Student: Which surface does this antibody Fv cover on its target, the sulfur carrier subunit of molybdopterin synthase from Thalassotalea?

The target is: MAETITIKFFASLREQLDCQDLTLELTQEMKSVQDVKLAIVKRHPNWADALEQSKLLSAVNHNMVSSDHAIAPNDEIAFFPPVTGG

The starting design is: VH: EVQLVESGPALVKPTQTLTLTCSFSGFSLSTGPVAVSWIRQPPGKALEWLALIDIVEGESYITYSSSLKTRLTISKDTSKSQVVLTMTNMDPVDTATYYCARTPEELFPFGGPLDLWGRGTLVTVSS VL: QPVLTQPPSASGTPGQRVTISCSGSSSNLGSNDVSWYQQVPGTAPKLLIYGDDERPSGVPDRFSGSKSATSASLAISGLQSEDEADYYCAALDDKDNTEYVFGGGTKLTVL

Computed backbone of the complex, before any changes:
């Protein structure tokens, strides 16, 4: 069986993409959260503006992480829109 | 009115596990835009952030202090309006006042401005 | 060493202006808002400033905040005896795991 990861999109990000979740096959090029973002944009080029926002927030397995965080098989990755300053 | 109250043991022996409870009144944790942090302060020393739990669209998202993450577990009990922190392998250097505090912003799954604090509970770790 | 560095103490006389600095890095103050907390001895901390320079309701306008690059400053004008307290800066730090961090604190004495 191919190893996979699950992606969730929350709040205004889910609405911008018209997508709540996505499953990707894990590849050797996918080592970090940033690599996963790039793979999603390659698959969906029309999502680039939303996913390449500075300060996009991410979590792995319900833990909030930076984009450098490592990815493992069966990880659940969540993306959230940037927090506005007030 | 919204309140937070910490509860737990005043005395813990070295190596034991500490369990602290933060109880809320005036709102629900089930789907609310509420993030709760735990913070500690050793006597006469600086504040140290420990952990956060947030509820985003009915799911919990968690952040731990990187230096303490292997010793910490944070969870919620929505039926009791409580957040629970567990800290393993307590040592005398962990003697501190422990606070819970709230960030009111809906989309702040990380720590943020803590606008409401509990009164704190002193935990002493001693033989 | 705290991720956010504050002077350990500051002092002033009633009526004067005092500033308290907070020094960080690109992963925290350079990317994220600063908050400031006041802690009167024996009490829980109280939020004074959020969003770099915003005051919560009930905080006097003689407290003000600013941030430039990776440094932040809390200013207290018209210093009063009740301002004698510990002051902490805080921000998210985005290094590896995103986490909230406090500065080491500044004890303000009103002479």
């Amino acid at each position: 069986m191919a190893e996979t990861i699950t992606i969730k999109f929350f709040a205004s990000l889910r609405e911008q993409l018209d997508c709540q979740d996505l499953t990707l096959e894990l590849t050797q090029e996918m080592k970090s959260v940033q690599d996963v973002k790039l793979a999603i944009v390659k698959r969906h080029p029309n999502w680039a503006d939303a996913l390449e926002q500075s300060k996009l927030l991410s979590a792995v397995n319900h833990n909030m992480v930076s984009s450098d965080h490592a990815i493992a098989p069966n990880d659940e990755i969540a993306f959230f829109p940037p927090v506005t300053g007030g | 009115e919204v309140q937070l109250v910490e509860s737990g043991p005043a005395l813990v022996k070295p190596t034991q596990t500490l369990t602290l409870t933060c109880s809320f009144s005036g709102f629900s944790l089930s789907t609310g835009p509420v993030a709760v942090s735990w913070i500690r302060q050793p006597p006469g020393k600086a504040l140290e952030w420990l952990a956060l739990i947030d509820i985003v669209e009915g799911e919990s998202y968690i952040t731990y202090s990187s230096s303490l993450k292997t010793r910490l577990t944070i969870s919620k009990d929505t039926s009791k309006s409580q957040v629970v922190l567990t800290m393993t392998n307590m040592d005398p250097v962990d003697t501190a006042t422990y606070y819970c505090a709230r960030t009111p912003e809906e989309l702040f799954p990380f720590g943020g401005p803590l606008d409401l604090w509990g009164r704190g509970t002193l935990v002493t770790v001693s033989s | 060493q705290p991720v956010l560095t504050q002077p350990p103490s500051a002092s002033g006389t009633p009526g004067q202006r005092v500033t308290i600095s907070c020094s960080g890095s690109s992963s925290n103050l350079g990317s994220n808002d600063v908050s400031w907390y006041q802690q009167v001895p024996g009490t829980a901390p109280k939020l004074l400033i959020y969003g770099d320079d915003e005051r919560p309701s009930g905080v006097p306008d003689r407290f003000s905040g600013s941030k430039s690059a990776t440094s932040a400053s809390l200013a207290i004008s018209g210093l009063q005896s009740e301002d004698e307290a510990d002051y902490y800066c805080a921000a998210l730090d985005d290094k590896d795991n995103t986490e909230y961090v406090f500065g080491g604190g500044t004890k303000l004495t009103v002479l």

Tutor: It covers a largely hydrophobic strand face around Phe10, Ala78 and Phe80, the neighbouring His62 to Ser66 loop, and Arg14 on a helix. HC and LC mark the antibody's heavy and light chains, each numbered sequentially; unmarked residues are the target's. All structures and outcomes here are computed, with no experimental check.

Student: What does HC Glu57Phe + HC Phe108Tyr + HC Pro109Asp + LC Asn32Gln do?

Tutor: HC Glu57 touches Phe10, hydrogen-bonds to Ala11's backbone and pairs with Arg14. HC Phe108 meets Val83, HC Pro109 meets Met64, and LC Asn32 hydrogen-bonds to Lys55. Predicted binding is much weaker, with no reliable pose. Losing the salt bridge may contribute.

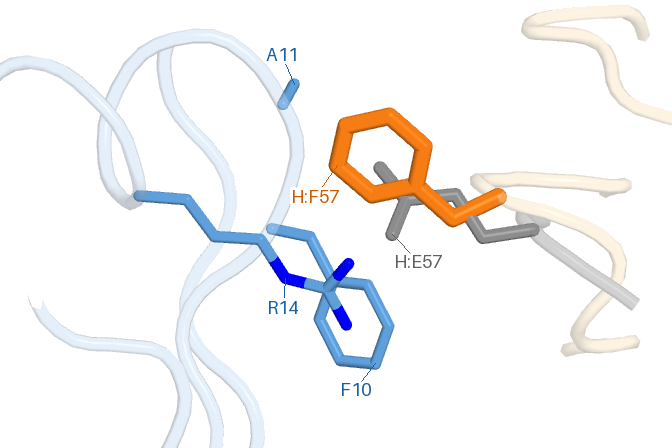
HC Glu57Phe beside Phe10, Ala11 and Arg14, with the old side chain gray, the new orange and target residues blue. These views use one predicted model apiece and draw its polar contacts as dashes; the discussion ignores those that don't recur across predictions.

Student: And HC Tyr61Asp + HC Phe110Trp + LC Asp33Gln + LC Gly51His?

Tutor: HC Tyr61 lies against Phe10, Ala59, His62, Met64, Ala78 and Phe80, and HC Phe110 against Leu57 and Met64. LC Asp33 grazes Gly85; LC Gly51 has no lasting contact. The predicted effect is strongly negative, and placement becomes uncertain. Burying a carboxylate in that hydrophobic patch is plausibly costly.

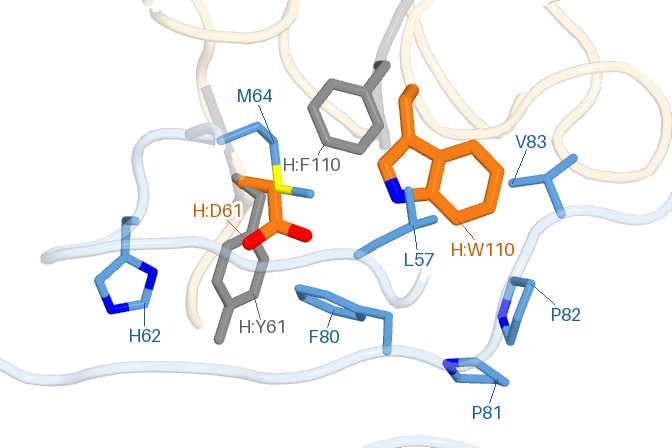
HC Tyr61Asp + HC Phe110Trp near Leu57, Met64 and Phe80, overlaid on the earlier pose.

Student: What about HC Glu59Asn + HC Ser60His + HC Tyr61Thr + HC Phe108Met?

Tutor: HC Glu59 pairs with Lys8 and touches His62, close to acidic Glu76. HC Ser60 makes a backbone hydrogen bond with His62, while the aromatic rings sit as before. This is far inferior by the score and has no dependable pose. Threonine probably cannot fill the tyrosine's space, though any edit could contribute.

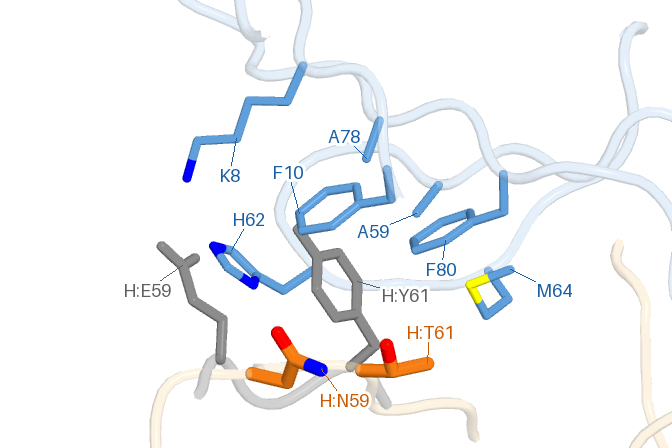
HC Tyr61Thr + HC Glu59Asn near Lys8, Phe10 and Phe80, overlaid on the earlier pose.

Student: Next is HC Val56Leu + HC Ser60Arg + LC Lys95Asn + LC Thr98Ile.

Tutor: HC Val56 rests on Phe10 and Phe80, and HC Ser60 bonds to His62. LC Lys95 brushes Ser66, and LC Thr98 skims Met64 through Ser66. The set is predicted to be very damaging. Without a trustworthy pose, contacts cannot explain why.

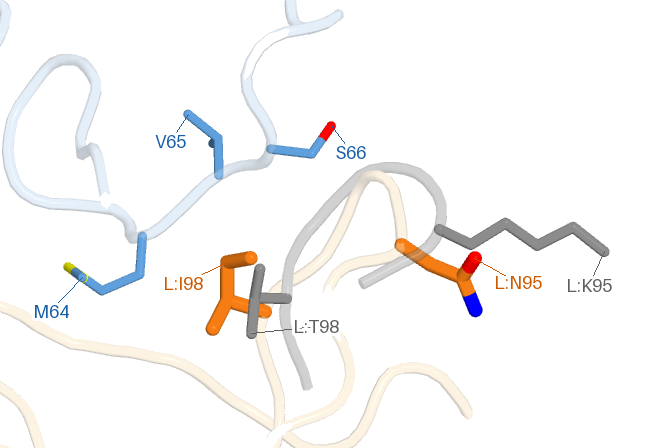
LC Thr98Ile + LC Lys95Asn beside Met64, Val65 and Ser66.

Student: How does HC Glu105Ile + LC Asp94Thr fare?

Tutor: HC Glu105 has no persistent contact, and LC Asp94 only grazes Ser66. Predicted binding is weaker and the pose uncertain, which such marginal contacts leave unexplained.

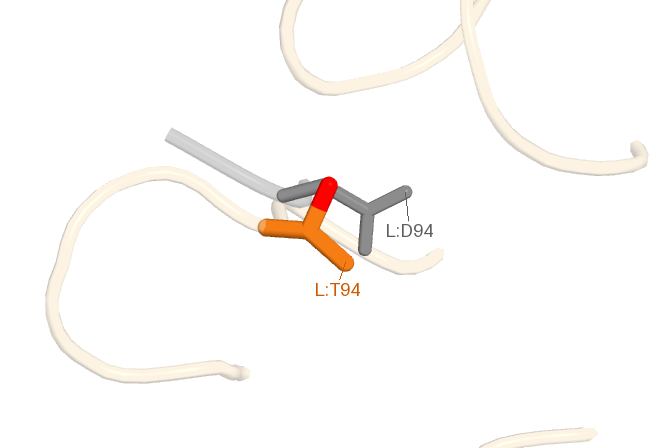
LC Asp94Thr, with no target residue near enough to draw.

Student: And HC Phe108Ile + HC Pro109Lys?

Tutor: The old residues contact Val83 and Met64, respectively. The predicted effect is negative, with no convincing placement. Lysine may suit these nonpolar surroundings poorly, or the missing ring may matter.

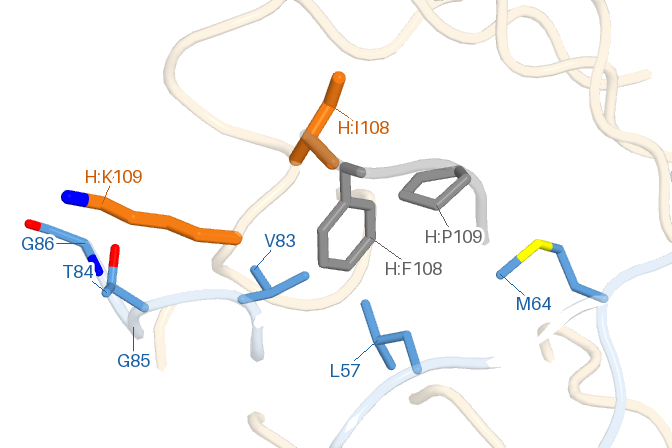
HC Pro109Lys + HC Phe108Ile near Leu57, Met64 and Val83, overlaid on the earlier pose.

Student: What about LC Thr98Ile alone?

Tutor: The threonine only skims Met64, Val65 and Ser66. This edit is superior by the score and enters the baseline. Isoleucine packs against that stretch and forms a backbone-to-backbone hydrogen bond with Met64, which HC Leu52 now touches too. The larger nonpolar side chain probably seats the loop more snugly. The fourth round's loss therefore likely involves its companion edits.

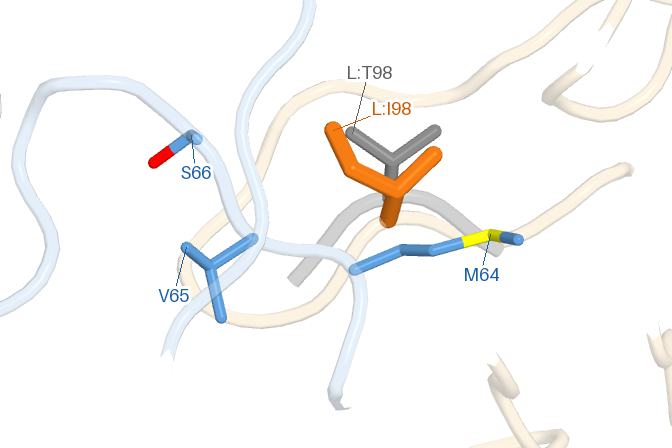
LC Thr98Ile beside Met64, Val65 and Ser66.

Student: Then comes HC Asp54Phe + HC Tyr61Phe.

Tutor: HC Asp54 hardly reaches Met64, while HC Tyr61 occupies the hydrophobic patch. Predicted binding is stronger, so both join the baseline. HC Phe54 packs against Met64 and Phe80, and HC Phe61 keeps the tyrosine's partners. Nearby, HC Glu105 gains Val83, HC Pro109 gains Pro82, and HC Phe110 loses Leu57. Better nonpolar coverage is a plausible reason, though the credit cannot be divided.

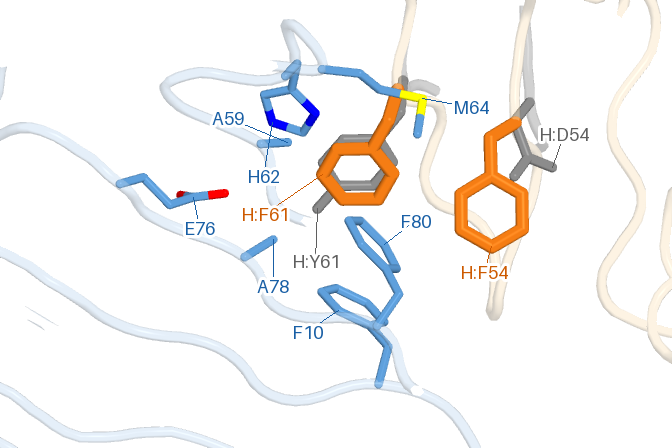
HC Tyr61Phe + HC Asp54Phe near Phe10, Met64 and Phe80.

Student: What follows from HC Glu57Asp + HC Pro109Phe?

Tutor: HC Glu57 engages Phe10, Ala11 and Arg14; HC Pro109 touches Pro82 and Val83. The pair is predicted to be tolerated, scoring about level, and the baseline stays. Aspartate preserves the glutamate's interactions, and phenylalanine additionally reaches Leu57, Phe80 and Pro81. HC Glu105 and HC Phe108 lose Val83, perhaps offsetting that.

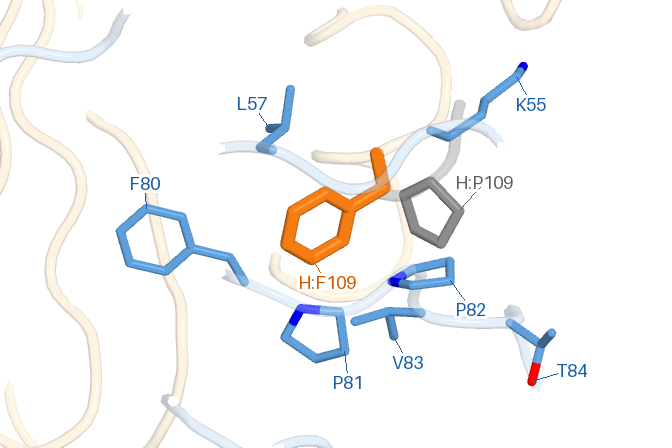
HC Pro109Phe near Leu57 and Phe80 through Val83.

Student: And HC Phe61Ile + HC Glu106Phe?

Tutor: HC Phe61 fills the central patch, whereas HC Glu106 just brushes Val83. The result is far inferior by the score. HC Ile61 gains Asn63 but loses Phe10 and Ala78, HC Phe106 remains peripheral, and the salt bridge to Lys8 disappears. A branched side chain seems unable to span the patch like a ring.

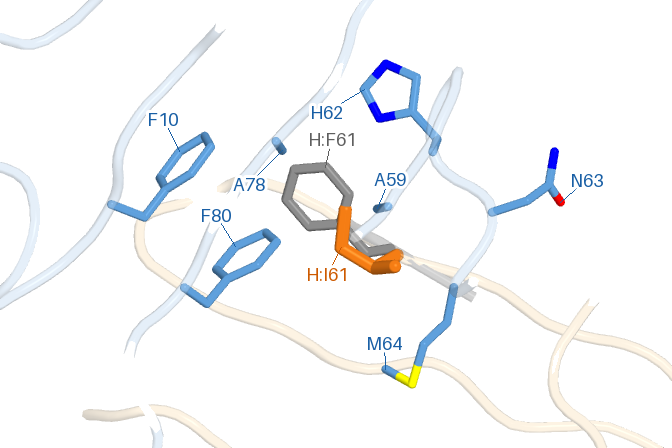
HC Phe61Ile near Phe10, Asn63, Ala78 and Phe80.

Student: How about HC Val56Phe + HC Glu105Gln?

Tutor: HC Val56 sits on Phe10 and Phe80, and HC Glu105 on Val83. The pair is predicted to be damaging. Yet phenylalanine adds Ala11 and Val83, and glutamine adds Thr84, so the contacts offer no clear reason.

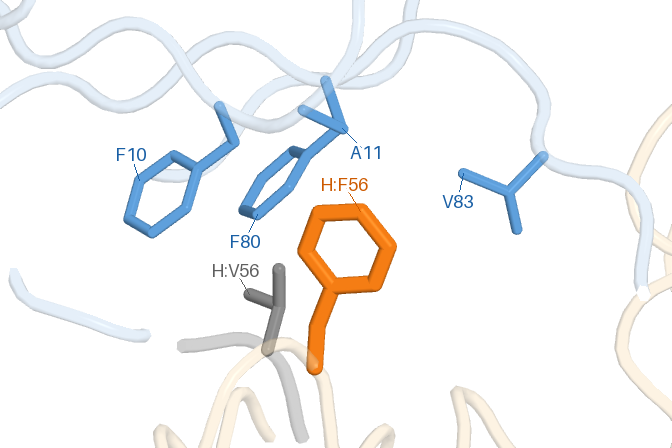
HC Val56Phe beside Phe10, Ala11, Phe80 and Val83.

Student: Next is HC Leu52Met + HC Glu57Trp + HC Pro109Leu + HC Phe110Thr.

Tutor: HC Leu52 grazes Met64, HC Glu57 holds Ala11 and Arg14, and HC Pro109 meets Pro82 and Val83. HC Phe110 has no stable contact. Predicted binding is much weaker. Tryptophan lies against Ala11, Arg14 and Glu15 without the hydrogen bond or salt bridge, and the Lys8 pairing also goes. Those polar losses may be responsible.

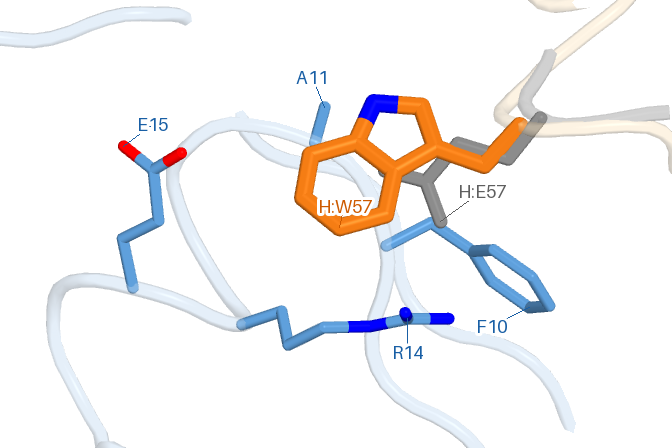
HC Glu57Trp near Phe10, Ala11, Arg14 and Glu15.

Student: What of HC Phe54Leu + HC Glu57Arg + HC Glu59Tyr + HC Ser60Asn?

Tutor: HC Phe54 covers Met64 and Phe80, the glutamates pair with Arg14 and Lys8, and HC Ser60 bonds to His62. The predicted effect is strongly negative. Leucine and asparagine retain their predecessors' contacts, and tyrosine hydrogen-bonds to Lys8 in place of the salt bridge. Arginine loses steady contact altogether, possibly repelled by Arg14.

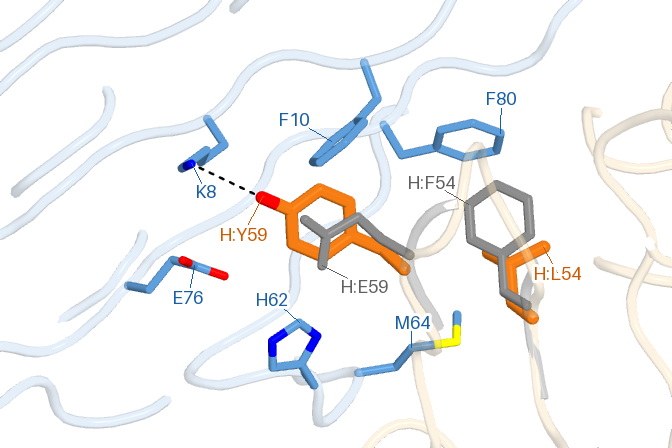
HC Glu59Tyr + HC Phe54Leu near Lys8, Phe10, Met64 and Phe80.

Student: And HC Glu57Asp + HC Pro109Phe + LC Asp93Ile + LC Asp94Tyr?

Tutor: The HC positions face Arg14 and Pro82 as before. LC Asp93 makes no regular contact, and LC Asp94 brushes Ser66. The combination is predicted to be advantageous and becomes the baseline. HC Asp57 keeps the salt bridge, while HC Phe109 packs only against Pro82. Since the HC pair alone is neutral, the LC pair appears to make the difference. Contacts hardly explain it: LC Ile93 stays clear, and LC Tyr94 merely grazes Leu57 and Ser66.

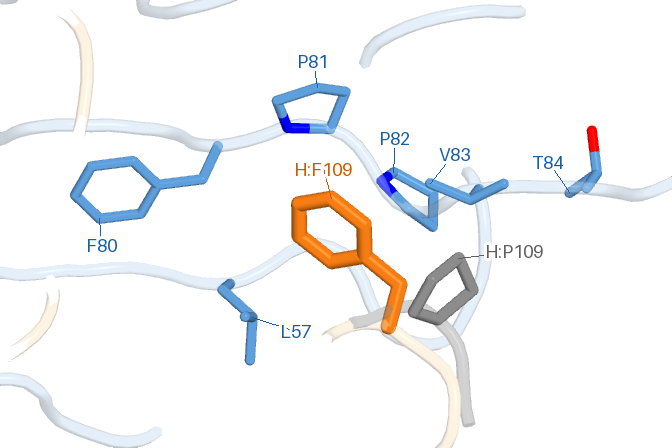
HC Pro109Phe near Leu57, Phe80, Pro82 and Val83.

Student: What does HC Gly112Phe do?

Tutor: The glycine has no sustained contact. Predicted binding is essentially unchanged, so the baseline stands. The new ring reaches Leu57 and Met64, but that extra packing brings no evident gain.

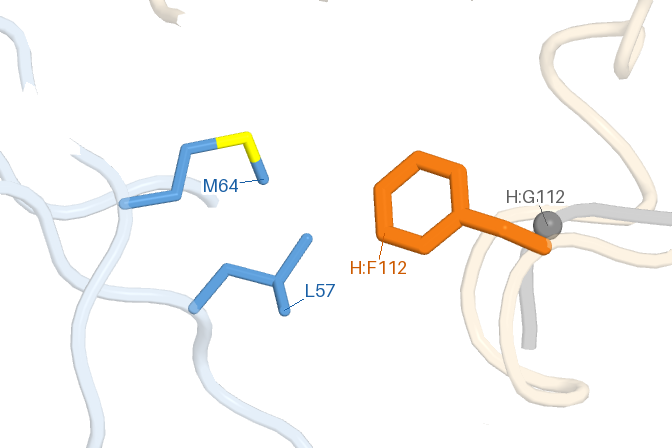
HC Gly112Phe beside Leu57 and Met64.

Student: Which design is best overall?

Tutor: The one carrying HC Asp54Phe + HC Glu57Asp + HC Tyr61Phe + HC Pro109Phe + LC Asp93Ile + LC Asp94Tyr + LC Thr98Ile. Its modelled interface is confident, and it is far superior to the start by the score.

Its sequence is: VH: EVQLVESGPALVKPTQTLTLTCSFSGFSLSTGPVAVSWIRQPPGKALEWLALIFIVDGESFITYSSSLKTRLTISKDTSKSQVVLTMTNMDPVDTATYYCARTPEELFFFGGPLDLWGRGTLVTVSS VL: QPVLTQPPSASGTPGQRVTISCSGSSSNLGSNDVSWYQQVPGTAPKLLIYGDDERPSGVPDRFSGSKSATSASLAISGLQSEDEADYYCAALIYKDNIEYVFGGGTKLTVL

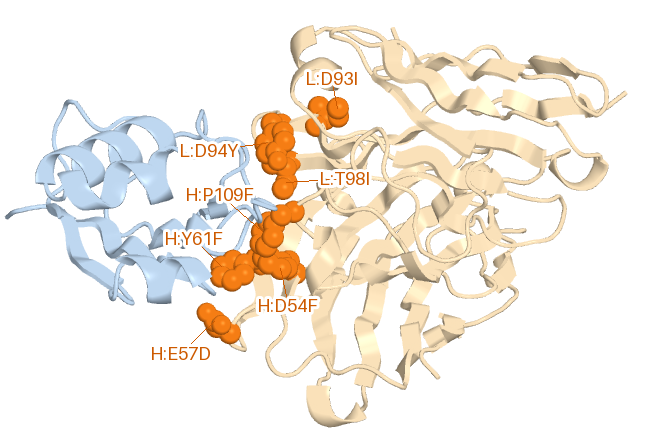
The final complex, with the target pale blue, the binder pale orange and side chains differing from the start as orange spheres.

Student: So what does this target want from a binder?

Tutor: The predictions favor nonpolar cover over Phe10, Met64 and Phe80: an aromatic ring at HC 61, with phenylalanine at HC 54 and valine at HC 56. They favor an acid at HC 57, facing Arg14 and Ala11's backbone. Along the His62 to Ser66 loop, they favor backbone hydrogen bonds from HC Ser60, HC Ile62, LC Lys95, LC Asp96 and LC Ile98, whose hydrophobic side chain is the only gain traced to a single edit.

They disfavor designs that replace the HC 61 ring with a smaller side chain, or the HC 57 acid with an aromatic or basic one, although those edits always come with others. Added bulk at HC 56 or HC 112 shows no predicted benefit, even where it touches more of the target.